The target is dynactin subunit 5, with this sequence: MPLRLGDHVFVGQGSVVQAATVGSHVYIGHGAVIGEFAIIKDYVRVLEGSVVPPNMVIPSFSIVGGQPARVIGEVPEGGHDAFELEALQDGAHVPSG

Our starting minibinder is: SSEEEKREEIREMKQDLREEIREAKEEKDKESLEILKKNLEGFKKDVEEGAKWVPPFKIEDDEEIKEELLEAVDELIELIDEILAEL

A model of the two together, with the target as the first chain:
Amino acid sequence: MPLRLGDHVFVGQGSVVQAATVGSHVYIGHGAVIGEFAIIKDYVRVLEGSVVPPNMVIPSFSIVGGQPARVIGEVPEGGHDAFELEALQDGAHVPSG
Amino acid sequence: SSEEEKREEIREMKQDLREEIREAKEEKDKESLEILKKNLEGFKKDVEEGAKWVPPFKIEDDEEIKEELLEAVDELIELIDEILAEL
């Protein structure tokens, strides 16, 4: 069954994505494993090195992490993850110094 | 930054989340609904406290757009509560 991806999805290096679907505005950190038939909704952050079990449904606006991954919070207000994603989409015009 | 683009984003979010809620109801996935509700409540609180940036939305000082967003979130939370009462 082909994987469906929404818009604005980042998949970090070394990650294995076997999910059935991944929504829009999803950030999958480096070295993460997304198990078979997992369903990742919209606005989700999967932390680096996380192992998402097969068939797990991750609701919108979740942050998941761990091995096995669990929902550990909502996408934080102005947090590092959201800022980094915005910078990538804007072409990184933020001064580096 | 156009008001039309922001309103379309709100409509798209609302439609997508209504579908997510319907799917969770069909699966009787109470846990996912409770998590989504908590996430939406956190989002609402951040917007109400005047955050100008709540991912993925860039919330400017446009009170009309902010109110439309909060109304959409309230409707989604209410829908979730109705469904949870049935499960």

Every structure, and every verdict on whether binding rises, falls or holds, is computed rather than measured.

We begin with D16G, E20L, I35M and D46E together, and the predicted outcome is a loss of affinity. In the binder's first helix, Glu20 lies against the target's Lys41 and hydrogen-bonds to its Ser60, while Asp16 sits near the like-charged target Asp42. In the second helix, Ile35 rests on target Pro59 and Val71, and Asp46 grazes target Glu77. The mutant cannot be placed reliably. Leucine's inability to make those hydrogen bonds is one possible cause.

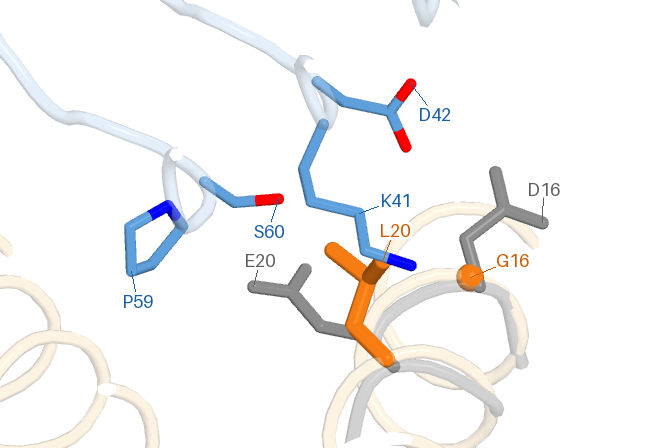
E20L and D16G near target Lys41, Asp42 and Ser60, with old side chains gray, new ones orange and target residues blue. In every panel, a dashed line is a polar contact in that particular model; the text follows the consensus of the predictions, so the two can differ.

Here we examine N39F, and predicted binding is diminished. Asn39, in the binder's second helix, hydrogen-bonds to the target's Ser60 backbone and Ser62, and leans on its Phe61. With phenylalanine, no dependable binding position emerges, suggesting that this spot needs a compact polar group.

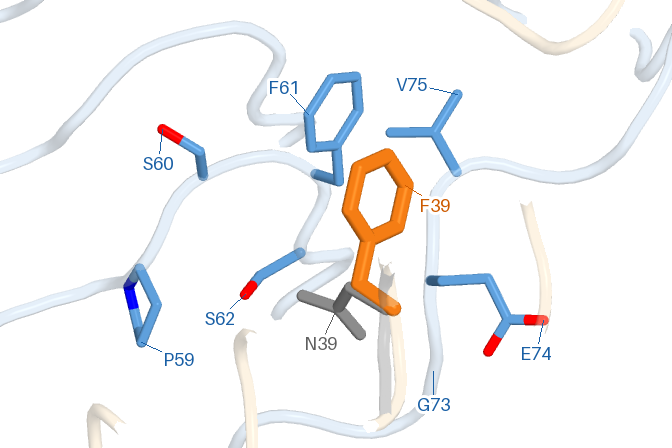
N39F overlaid on the earlier complex, beside target Ser60, Phe61 and Ser62.

The mutant with E20N, S32E, I35L and P56L shows poorer predicted binding. Besides the binder's Glu20 and Ile35, it replaces second-helix Ser32, which brushes target Val57 and Pro59, and loop residue Pro56, which sits against target Tyr43. Its placement is uncertain, and we cannot apportion the blame.

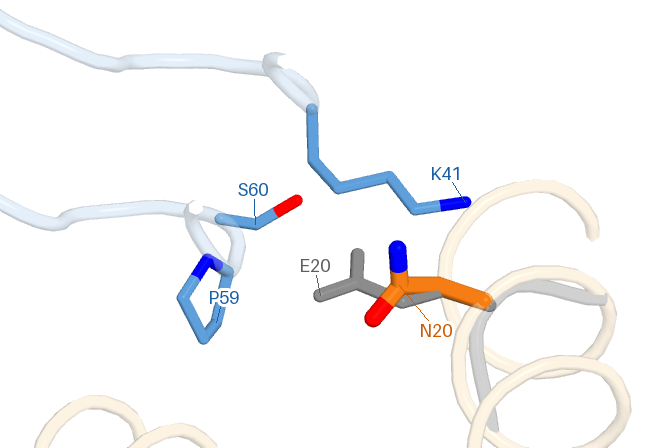
E20N beside target Lys41, Pro59 and Ser60.

Now take L17K, E20V, A51S and K58Y, for which the prediction is lower affinity. The binder's first-helix Leu17 contacts target Phe61. Among its loop residues, Lys58 forms a salt bridge with target Glu86, and Ala51 has no stable partner. The mutant finds no convincing fit, perhaps because it puts a charge at a hydrophobic contact while giving up polar bonds elsewhere.

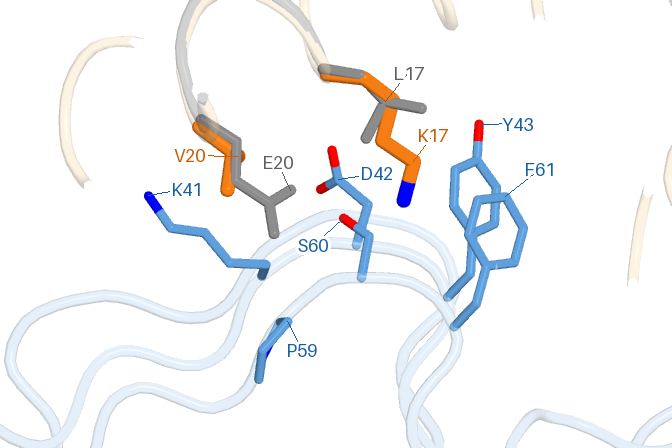
E20V and L17K near target Lys41, Ser60 and Phe61.

Here we look at D29S, which reduces predicted binding. Asp29, in a binder loop, only skims target Val57, yet with serine the complex is poorly defined. So light a contact does not explain the result. The starting design remains the current lead.

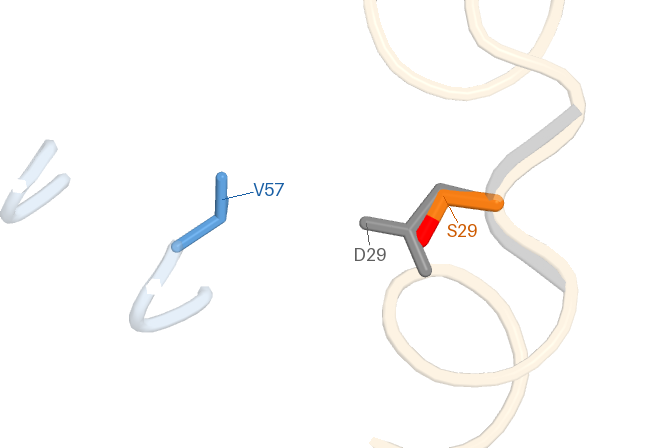
D29S next to target Val57.

The P56H mutant shows far better predicted binding. Where the binder's proline lies against target Tyr43, histidine instead rests on target His25 and hydrogen-bonds to it, and the binder shifts position. Histidine offers ring nitrogens that can donate or accept a hydrogen bond, which plausibly accounts for the gain. This becomes the current lead, and we carry P56H forward.

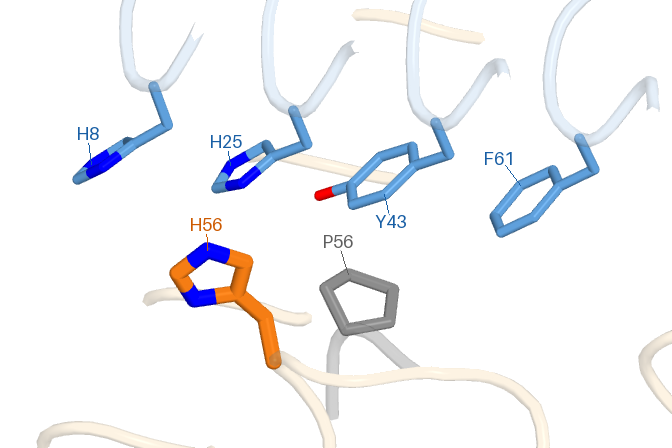
P56H among target His8, His25, Tyr43 and Phe61.

Next is W53N, and the predicted outcome is essentially no change in affinity. Trp53, in a binder loop, makes only glancing contact with target Ile63. Asparagine has no lasting contact, and the binder moves, but the large ring apparently contributes little. We keep the current lead with its tryptophan.

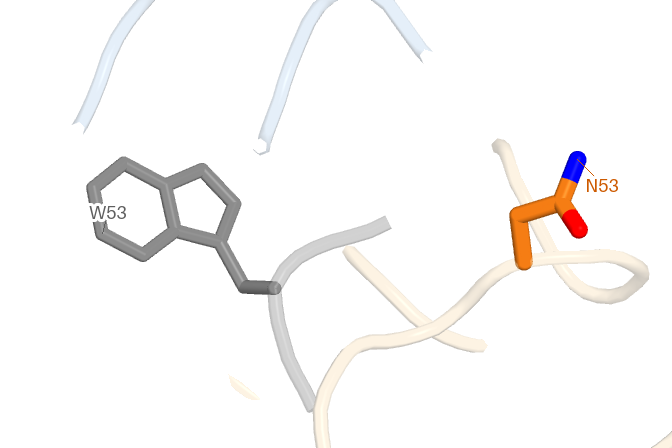
W53N, with no target residue near enough to be drawn.

Here we combine L17I, E20S, L36M and F43L, and modelled binding is greatly diminished. In the current lead, Leu17 and second-helix Phe43 both press on target Phe61, while Glu20 and second-helix Leu36 meet target Ser60. The mutant has no trustworthy placement. Three of these swaps stay hydrophobic, so altered shape may matter, although shortening Glu20 could suffice.

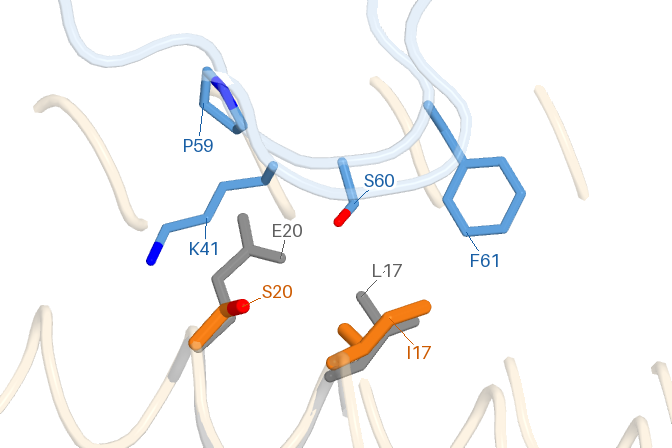
E20S and L17I facing target Lys41, Ser60 and Phe61.

The N39Y mutant shows far poorer predicted binding, and its position on the target is unresolved. Tyrosine can hydrogen-bond, but its hydroxyl lies beyond a bulky ring. Like phenylalanine, it probably cannot reproduce the short links from binder Asn39 to target Ser60 and Ser62.

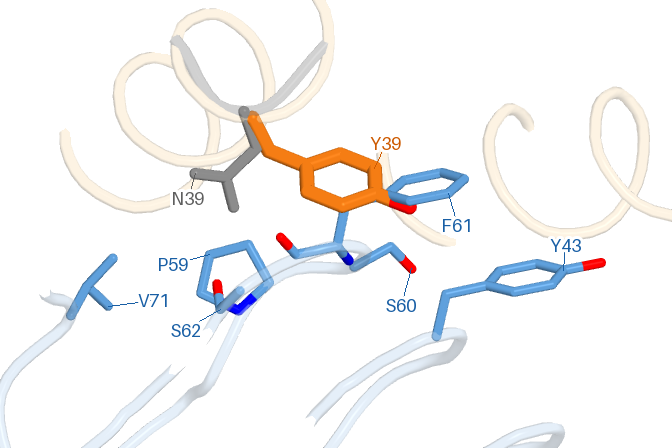
N39Y against target Ser60, Phe61 and Ser62.

For E23A, the predicted outcome is a large loss of affinity. Glu23, on the binder's first helix, forms a salt bridge with target Lys41. Alanine has neither the charge nor the reach, and no reliable complex results. Since this mutation stands alone, we can reasonably infer that the charge pair matters.

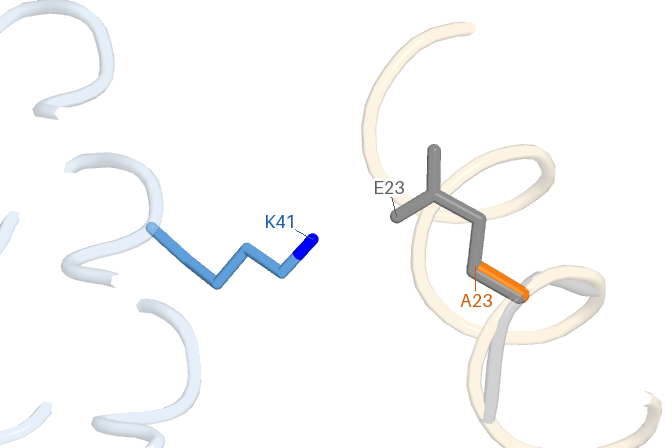
E23A opposite target Lys41.

Here we examine L17T, which weakens predicted binding. The binder's leucine sits snugly against target Phe61, whereas the smaller, more polar threonine hardly reaches it. The binder shifts, and its Trp53 gains a backbone hydrogen bond to target Arg45. Meanwhile, its Glu20 loses contact with target Lys41 and the bond to the target's Ser60 backbone, and its Glu23 loses the salt bridge. One hydrophobic contact thus seems to keep neighboring polar ones aligned.

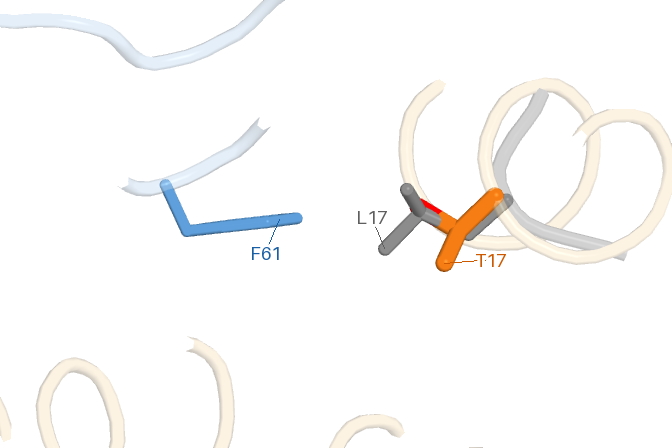
L17T beside target Phe61, with the old binder overlaid on the new complex.

The L36V mutant shows much poorer modelled binding. The binder's Leu36 touches target Ser60, and with valine the docking becomes uncertain. Valine is shorter and branches next to the backbone, so it may fall short of the target or suit the helix less well.

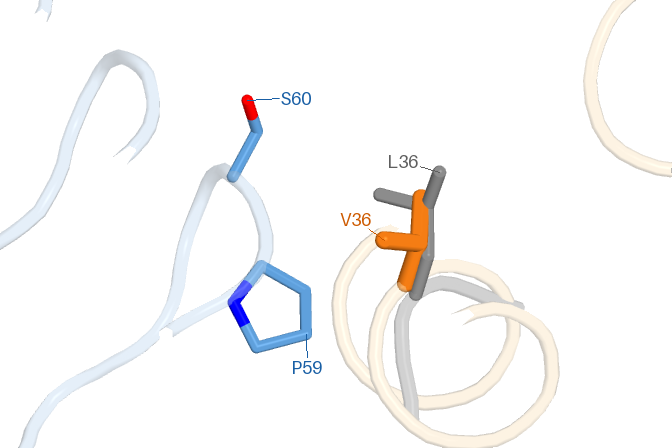
L36V near target Pro59 and Ser60.

Now consider E23D, L40W, F43L and F57Y, where the prediction is a steep drop in affinity. The binder's salt-bridging side chain is shortened, and two second-helix contacts with target Phe61, from Leu40 and Phe43, change size. Binder loop residue Phe57, which lies on target Tyr43, gains a hydroxyl. No clear arrangement emerges. Lost reach or a disrupted fit around target Phe61 could each be responsible.

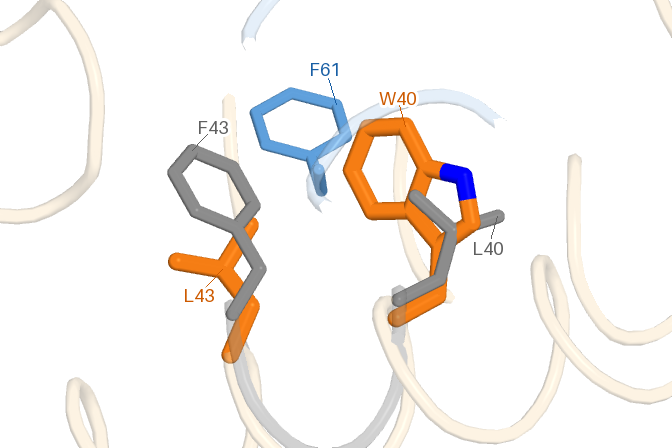
F43L and L40W around target Phe61.

Here we have D16H, I35L, N39Y and W53K, and predicted binding is sharply diminished, with no credible placement. These binder positions face, respectively, the target's Asp42, its Pro59 and Val71, its Ser60 to Ser62 stretch, and its Ile63. N39Y is very damaging alone and could explain this, so we learn little about its companions.

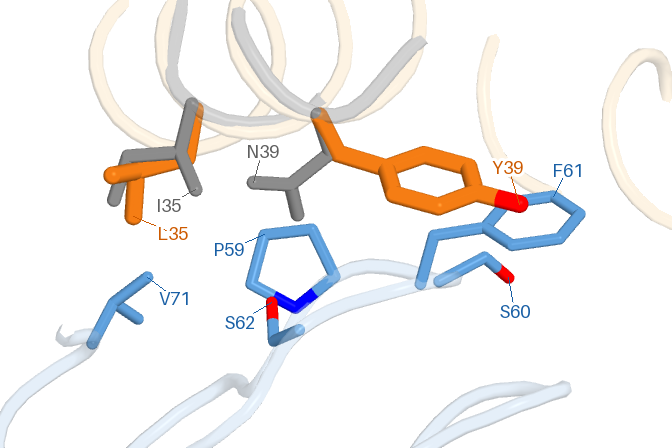
N39Y and I35L by target Pro59, Ser60, Ser62 and Val71.

The mutant with E20M, I35V, L36A and F57Y shows far poorer predicted binding and cannot be positioned with confidence. Methionine lacks the carboxylate that binder Glu20 offers target Ser60. Valine and alanine trim the side chains covering target Pro59, Val71 and Ser60, and tyrosine adds polarity beside target Tyr43. Any of these might contribute.

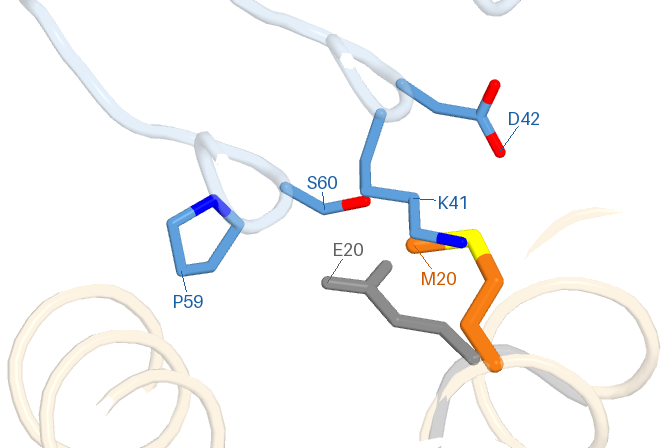
E20M near target Lys41, Asp42 and Ser60.

With E20L, S32Q, F43I and F57M, the predicted outcome is a large loss of affinity. The binder gives up Glu20's hydrogen-bonding group, enlarges the lightly engaged Ser32, and removes aromatic rings that meet target Phe61 and Tyr43. The new contacts are uncertain. Every replacement of Glu20 we have seen accompanies a loss, though always alongside other mutations.

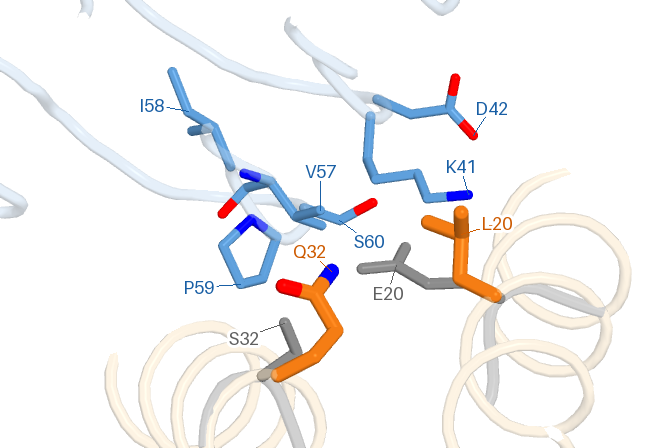
E20L and S32Q alongside target Lys41, Val57, Pro59 and Ser60.

Here we turn to N39E, which greatly reduces predicted binding and leaves the complex ill defined. Glutamate is polar, but it is longer than asparagine, charged, and without a side-chain hydrogen-bond donor. The target's Ser60 backbone and Ser62 appear to need both the size and the amide of binder Asn39.

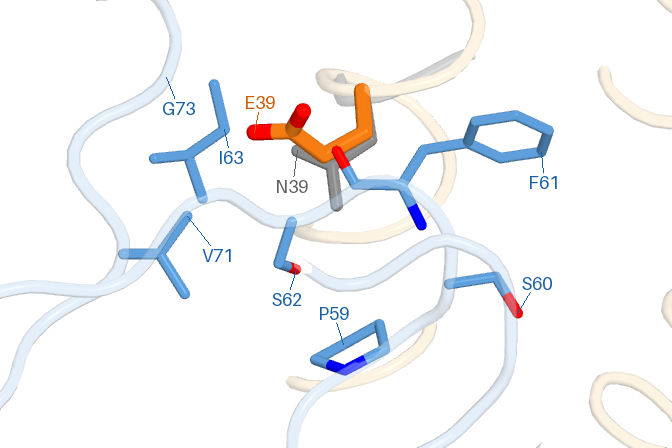
N39E beside target Ser60, Phe61 and Ser62.

The mutant with D16S, W53N, P55F and H56P shows far better predicted binding. In the binder's loop, Pro55 has no steady partner, but Phe55 nestles against the target's Tyr43, Val44, Arg45, Phe61, Ile63 and Leu88. Binder Ser16 replaces a likely repulsion from target Asp42 with a hydrogen bond to it. The restored Pro56 trades histidine's bond to target His25 for contact with target Tyr43 and Phe61, while binder Asn53 has no consistent contact. As the binder shifts, its Leu17 also reaches target Tyr43 and Ser60.

The new ring and the relieved repulsion are both plausible causes, but neither is isolated, and we cannot say that reverting to proline helps. All four mutations pass into the current lead.

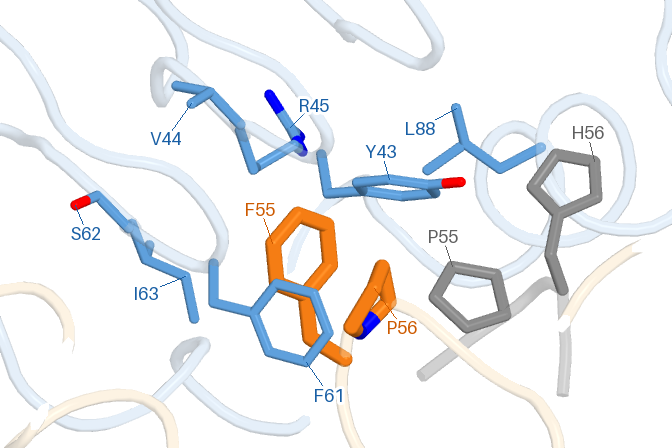
P55F and H56P with target Tyr43, Val44, Arg45, Phe61, Ile63 and Leu88.

Now take K6L, D29S, L36I and F55Q, for which the prediction is a large loss of affinity. Binder positions 6 and 29 have no stable target contact before or after. Ile36 only grazes target Pro59, where leucine meets target Ser60, and Gln55 merely brushes target His25 and Tyr43. The binder shifts, its Glu9 and Pro56 engaging target His25, while its Ile35 leaves target Val71 and its Pro56 and Phe57 leave target Phe61. This fits an important role for Phe55, although positions 29 and 36 have also proved sensitive alone.

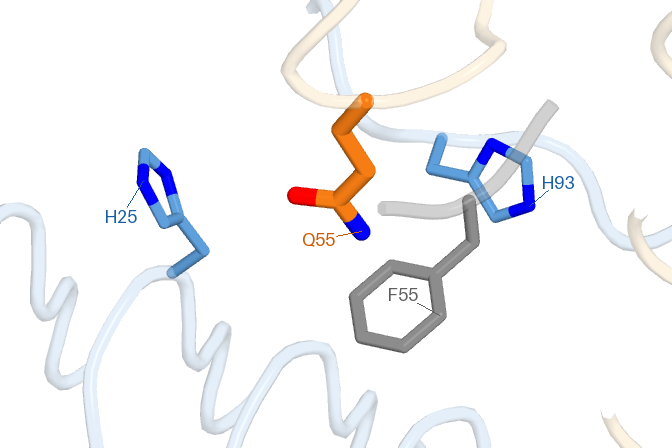
F55Q with target His25 and His93.

The best design overall therefore carries D16S, W53N and P55F, and is predicted to bind far better than the start: SSEEEKREEIREMKQSLREEIREAKEEKDKESLEILKKNLEGFKKDVEEGAKNVFPFKIEDDEEIKEELLEAVDELIELIDEILAEL

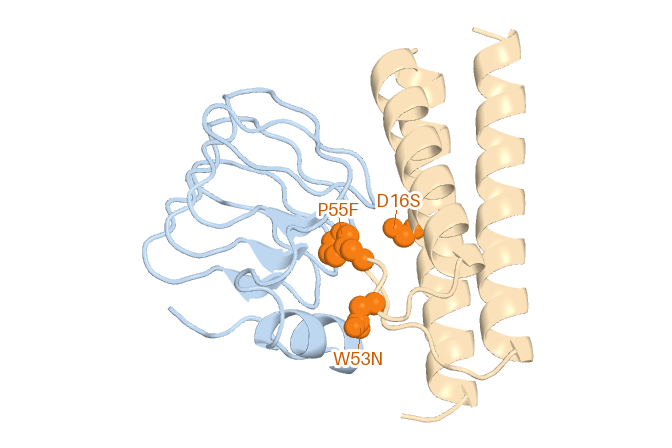
The final complex, with the target pale blue, the binder pale orange, and D16S, W53N and P55F as orange spheres.

So what does this target want? The predictions favor hydrophobic cover over its Phe61 and Tyr43, supplied by the binder's Met13, Leu17, Leu40, Phe43, Pro56 and Phe57, with an aromatic ring at 55 reaching toward target Ile63 and Leu88. Histidine at 56 is favored on the starting design, but is untested with that ring. Nearby, the binder's Ile35 suits target Pro59 and Val71, and its Leu36 suits target Ser60.

They also favor precise polar partners on the binder: asparagine at 39 for target Ser60 and Ser62, glutamate at 23 for target Lys41 and, less certainly, glutamate at 20 for target Ser60 and a small neutral hydrogen-bonding residue at 16 for target Asp42. Tryptophan at 53 looks dispensable. They disfavor rings or a negative charge at 39, shorter branched side chains at 17 and 36, removing the charge at 23 and, for reasons the contacts leave open, serine at 29.